Interviewer: The target is thioredoxin from Eubacteriales: MKYLTITTETFQDVLDKADKPVLIDFWASWCGPCRMLGPVVEELAEKHSDKVIVGKVNVDEEPELAAKFNVMTIPTLIVFKDGQVTNTSVGVKTEQEILDLL

The starting minibinder is: SYEEALGRFIAKQLVYADRILLYQLADELRKTKSKKLKFKIFREYSRLRAEVREMVRRQLNPRLRREAFRQMKKDQRRILKKALGDEYYDFVPR

Co-folded model of the target and the binder:
Amino acid sequence: MKYLTITTETFQDVLDKADKPVLIDFWASWCGPCRMLGPVVEELAEKHSDKVIVGKVNVDEEPELAAKFNVMTIPTLIVFKDGQVTNTSVGVKTEQEILDLL
Amino acid sequence: SYEEALGRFIAKQLVYADRILLYQLADELRKTKSKKLKFKIFREYSRLRAEVREMVRRQLNPRLRREAFRQMKKDQRRILKKALGDEYYDFVPR
């Protein structure tokens, strides 16, 4: 697997060590559209590992992270650069639309 | 049916949205020492949560509405009791 499973405990370390954009997919098992977005994000992690670090946050397991970033609807993608949010996208997206967020 | 599945998904999204507001509120309450400021913060989040409850009323059939409200009440008790301890009942009347 080429993506990180991010938890509340590991989140800051992932950002602190990142030398490229971090794309985080906020999802839950009950979310049908999240199942559509997941494979796109996973393939992007494999194809573009030189351009982006890809992580996933399960909002049922990590509600404090979702709250911290005001993730009120899923699926949501958030892009971090230098530890700061630079883009947010709600809903299912294509690979190119995701690349455009970076 | 499609309509039943859509209704259940919308209910889960709305309950989830309310849960996120509750976690945000709990975090603010933990950071705040003054009980007067805690009441102010609680009121602000109550306004936001009321908007979610209105969406529940408008978008869900009566059965899903009752289920969503029941879950939202359970989430409120669980999340805010953890944040407030013995002070919980000062903010959430019995």

All structures here are computed models, and the binding outcomes are predicted from them rather than measured.

After the binder substitution Q13→D, is the design predicted to attach better?

Designer: No, far less well. Binder Q13 rests against target W30 and hydrogen-bonds to the backbone of target I74. With aspartate, no reliable bound arrangement emerges. Its shorter, charged side chain probably cannot replace the glutamine amide in that bond.

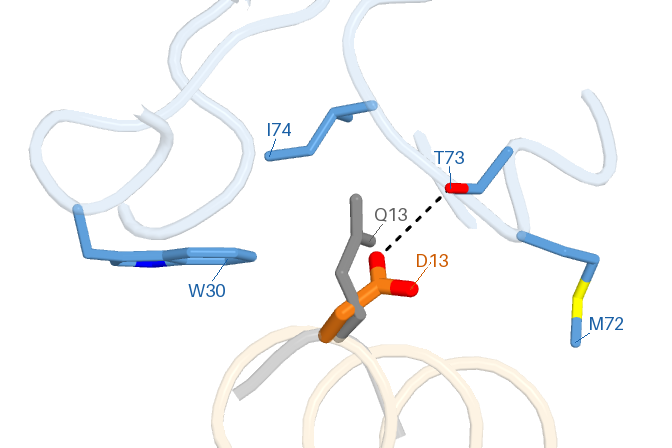
Binder Q13→D, with the old side chain gray, the new one orange, and target W30, M72, T73 and I74 blue. These views use one predicted model apiece and draw its polar contacts as dashes; the text goes by what most predictions agree on, which may be fewer bonds.

Interviewer: Does I20→L raise predicted binding?

Designer: It lowers it sharply. Binder I20 nestles against target A66, A67 and M72, whereas the leucine version cannot be placed with confidence. Both residues are hydrophobic and equal in size, which suggests that shape matters here.

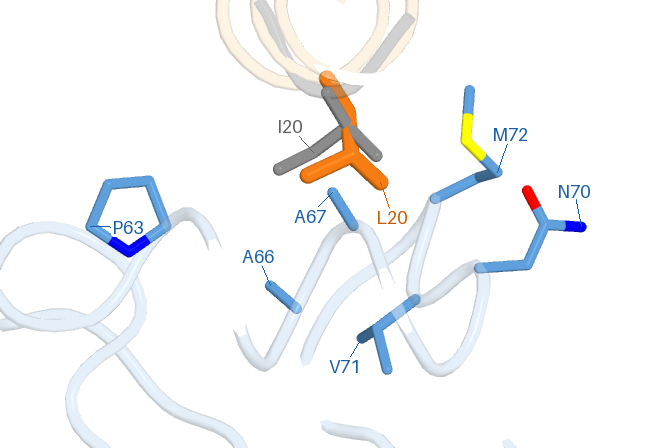
Binder I20→L beside target A66, A67 and M72.

Interviewer: Is complex formation favoured or disfavoured by R8→E?

Designer: Favoured, in the prediction, so this design becomes the incumbent. Position 8 is in the binder's first helix, and neither residue keeps in contact with the target. The charge reverses, but the contacts don't explain the gain.

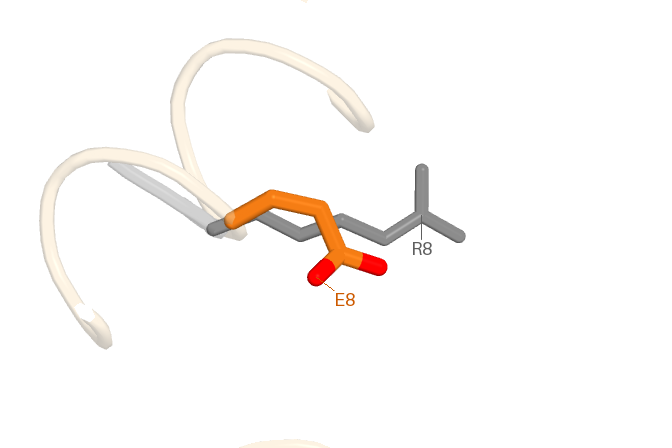
Binder R8→E, with no target residue close enough to draw.

Interviewer: With L48→K added, does the binder attach better?

Designer: Yes, it is predicted to attach far better, and the incumbent now carries both R8→E and L48→K. Neither leucine nor lysine at this second-helix position steadily touches the target. A charged side chain may suit the binder's own surface better, but that is conjecture.

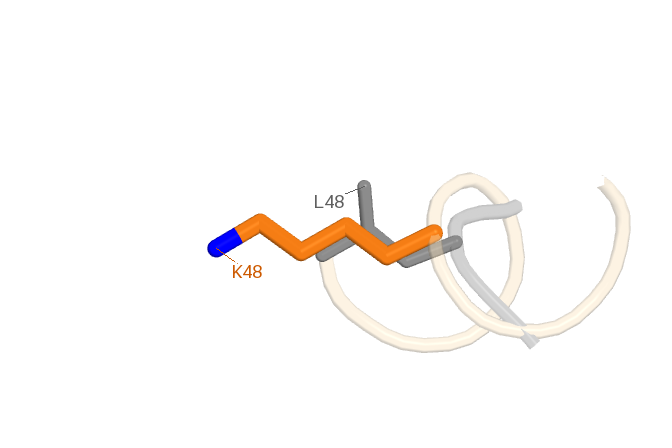
Binder L48→K, with no target residue near enough to show.

Interviewer: Say whether Q24→F raises binding.

Designer: It doesn't; predicted binding falls steeply. Binder Q24 lies against target A67 and hydrogen-bonds to its backbone and to target N70. Phenylalanine cannot make those bonds and only grazes A67, while binder I20 loses target A66. This spot seems to need a polar partner.

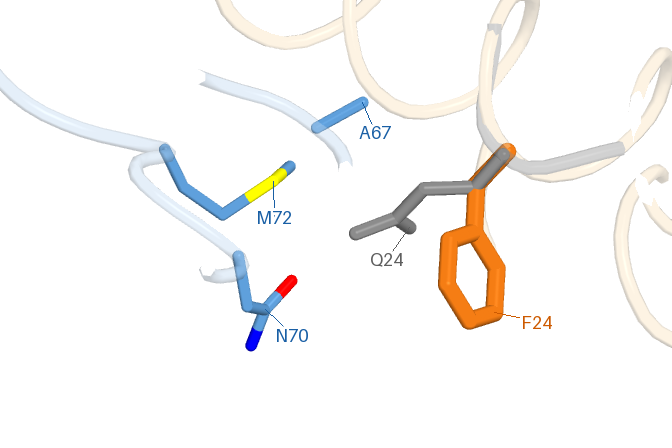
Binder Q24→F near target A67, N70 and M72.

Interviewer: Does Y23→Q favour or disfavour the complex?

Designer: It disfavours the modelled complex. Binder Y23 leans on target P63 and E64. Glutamine keeps E64 and reaches target A67 but leaves P63, so losing the ring's nonpolar contact with proline may be the cost.

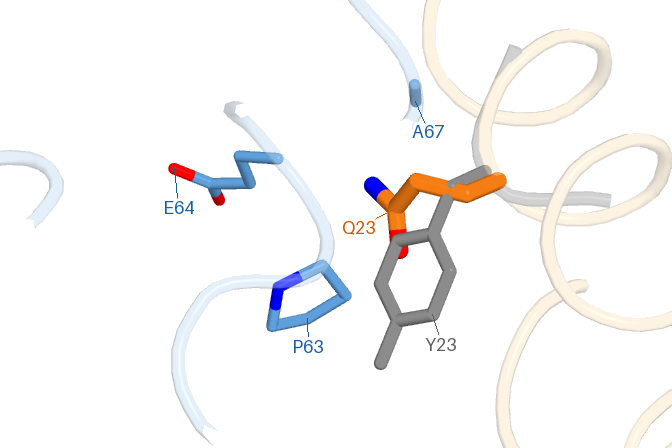
Binder Y23→Q with target P63, E64 and A67.

Interviewer: Does the binder hold on better after I20→W?

Designer: No, its predicted hold is much weaker. Isoleucine's fit against target A66, A67 and M72 gives way to an uncertain placement of the binder. Tryptophan is probably too bulky for that space.

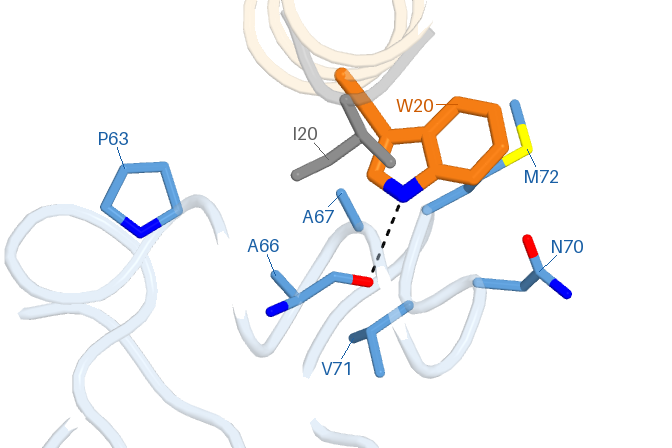
Binder I20→W alongside target A66, A67 and M72.

Interviewer: Does Y16→F increase binding?

Designer: No, computed binding is about level, so the incumbent stays. Binder Y16 contacts target W30, V59, V71, M72 and I74, and hydrogen-bonds to the V71 backbone. Phenylalanine loses V71, bond included, but keeps the others and adds target T73. The hydroxyl appears dispensable while the ring remains.

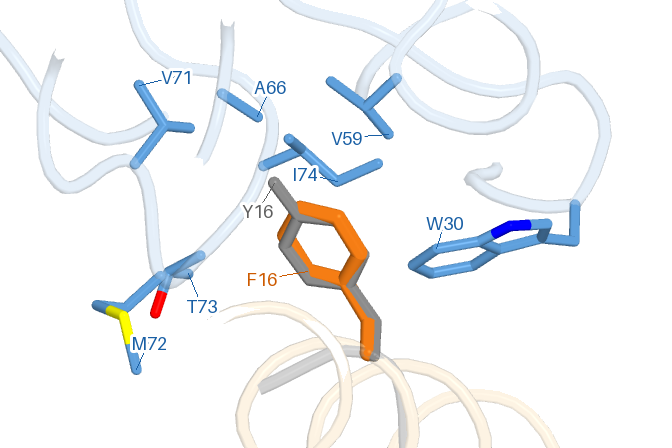
Binder Y16→F among target W30, V59, V71, M72, T73 and I74.

Interviewer: Is association favoured or disfavoured by K12→Y?

Designer: Neither, as modelled, and the incumbent keeps K12. Both side chains lie against target W30. Lysine's hydrocarbon stretch may already supply what an aromatic ring offers there.

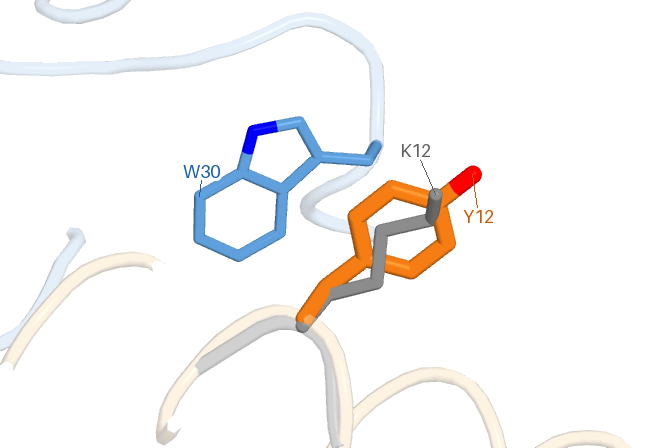
Binder K12→Y next to target W30.

Interviewer: After Y23→A, does the binder attach better?

Designer: No, it is expected to attach less well. Alanine gives up tyrosine's contacts with target P63 and E64 and merely brushes target A67. A methyl group seems too short to cover this patch.

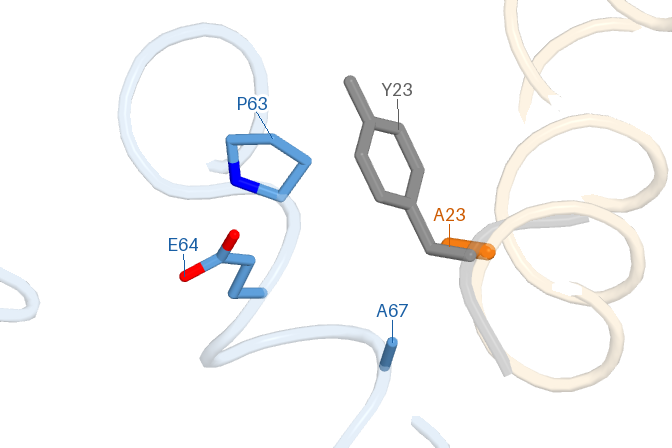
Binder Y23→A near target P63, E64 and A67.

Interviewer: Say whether I20→V strengthens binding.

Designer: It doesn't; predicted binding is flat, so the incumbent retains I20. Valine loses target A66 but still meets A67 and M72. Like isoleucine, and unlike leucine or tryptophan, it branches at the beta carbon, right beside the backbone, which may be the shape this site accepts.

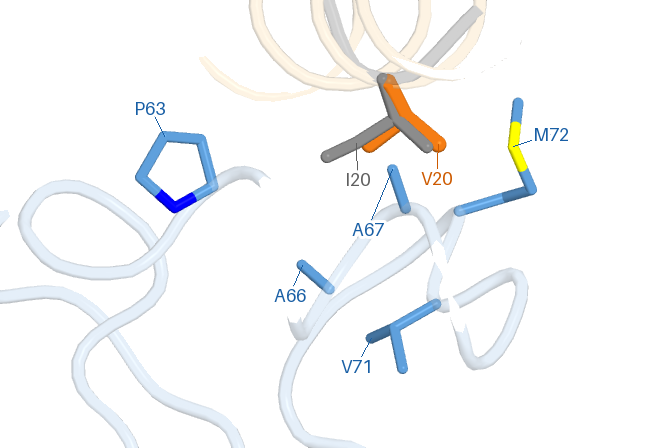
Binder I20→V with target A66, A67 and M72.

Interviewer: Does Y16→V favour or disfavour complex formation?

Designer: The prediction is that it strongly disfavours it. Valine keeps only target W30, losing V59, V71, M72, I74 and the backbone hydrogen bond. It apparently lacks the reach to span this hydrophobic surface.

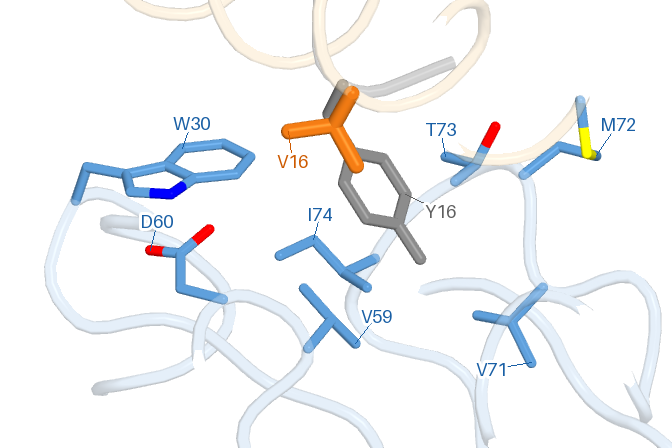
Binder Y16→V amid target W30, V59, V71, M72 and I74.

Interviewer: And with Y16→I, is attachment better than the incumbent's?

Designer: No, it is computed to be far worse. Of tyrosine's partners, isoleucine also retains just target W30. Set beside phenylalanine, this suggests that hydrophobicity is insufficient without the ring's length and flat face.

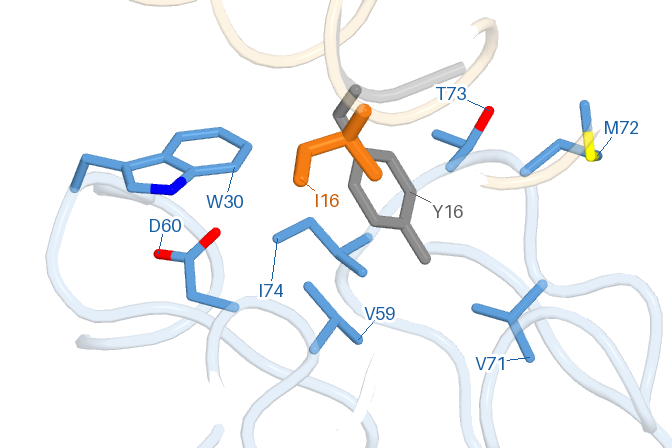
Binder Y16→I beside target W30, V59, V71, M72 and I74.

Interviewer: Does Y16→Q raise binding?

Designer: It lowers predicted binding, though less than valine or isoleucine does. Glutamine keeps target W30, V59 and the hydrogen bond to the V71 backbone, but no longer packs against V71, M72 or I74. Binder Q13 also picks up target T73. Reach and hydrogen bonding may partly make up for the missing ring.

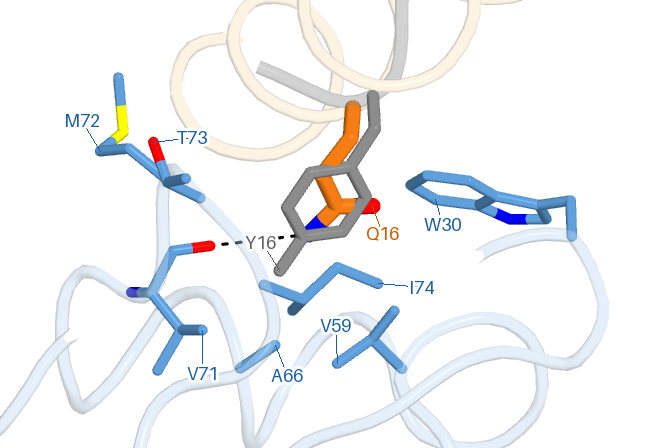
Binder Y16→Q with target W30, V59, V71 and T73.

Interviewer: Is the complex favoured or disfavoured by A17→S?

Designer: Neither; its predicted formation is essentially unaffected, so the substitution is not carried forward. Binder A17 only skims target M72, while serine hydrogen-bonds to that residue's backbone. The new bond may just repay the cost of taking a hydroxyl out of water.

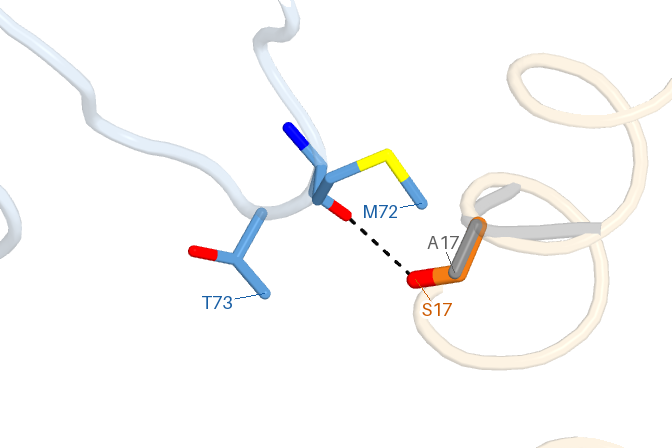
Binder A17→S next to target M72 and T73.

Interviewer: This round repeats I20→L, now alongside R8→E and L48→K. Does the binder attach better?

Designer: No, again it is predicted to attach far less well. This time leucine has a defined position, keeping target A66, A67 and M72 and adding V71, but binder Y16 loses target I74. Leucine's different branching may disturb the neighbouring ring's fit, so an added contact need not mean a better interface.

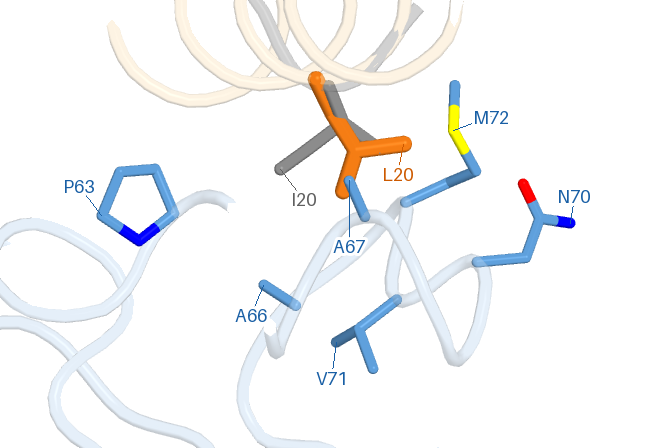
Binder I20→L among target A66, A67, V71 and M72.

Interviewer: Say whether Y23→L raises binding.

Designer: It doesn't; modelled binding is about the same, and the incumbent stands. Leucine trades target E64 for A67 while keeping P63. Glutamine and alanine both lose P63 and fare worse, which points to the proline as the partner that matters.

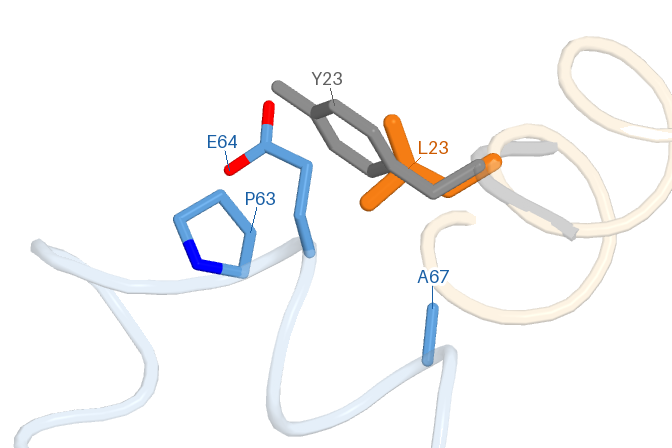
Binder Y23→L beside target P63, E64 and A67.

Interviewer: Is complex formation favoured or disfavoured by F9→I?

Designer: Disfavoured, by prediction. Binder F9 covers target W30, C31 and P33, whereas isoleucine scarcely reaches W30, and binder Y16 also loses its packing against target V71. The broad ring probably spans this patch and helps seat the helix.

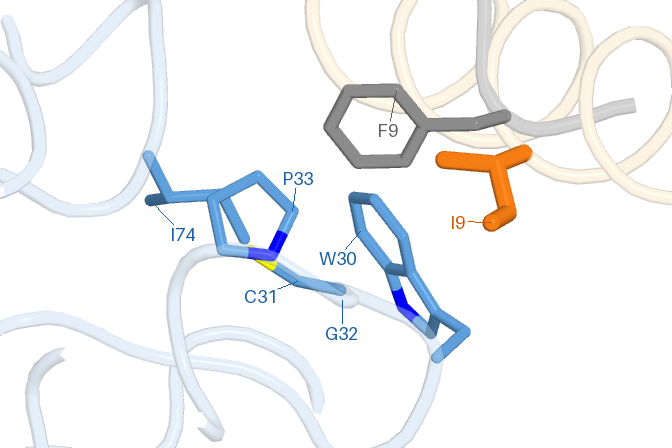
Binder F9→I near target W30, C31 and P33.

Interviewer: Which design comes out best overall?

Designer: The incumbent with R8→E and L48→K, which is predicted to bind far better than the start and has a confidently modelled interface. Its sequence is: SYEEALGEFIAKQLVYADRILLYQLADELRKTKSKKLKFKIFREYSRKRAEVREMVRRQLNPRLRREAFRQMKKDQRRILKKALGDEYYDFVPR

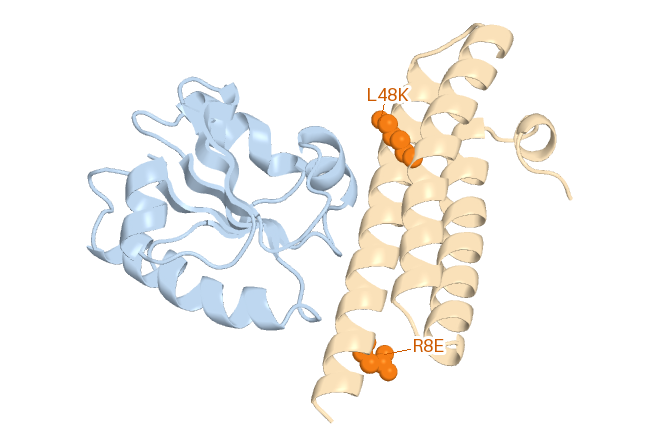
The whole final complex, with the target pale blue, the binder pale orange, and the side chains from R8→E and L48→K as orange spheres.

Interviewer: What does this target want from a binder?

Designer: The predictions favour an interface carried by the binder's first helix, with closely fitted nonpolar side chains supported by hydrogen bonds. They favour aromatic rings at binder position 9, over target W30, C31 and P33, and at position 16, against target W30, V59, M72 and I74. Position 20 suits isoleucine or valine against target A67 and M72, and position 23 suits tyrosine or leucine reaching target P63.

Glutamines at binder positions 13 and 24 supply hydrogen bonds to the target backbone, though each is compared with only one alternative. Position 12 accepts lysine or tyrosine, and 17 alanine or serine. Binder L21 touches target M72 but is untested.

The predictions argue against isoleucine at binder position 9, aspartate at 13, valine, isoleucine or glutamine at 16, leucine or tryptophan at 20, alanine or glutamine at 23, and phenylalanine at 24. They favour keeping the contact face intact and pairing it with glutamate at 8 and lysine at 48, whose benefits the contacts leave unexplained.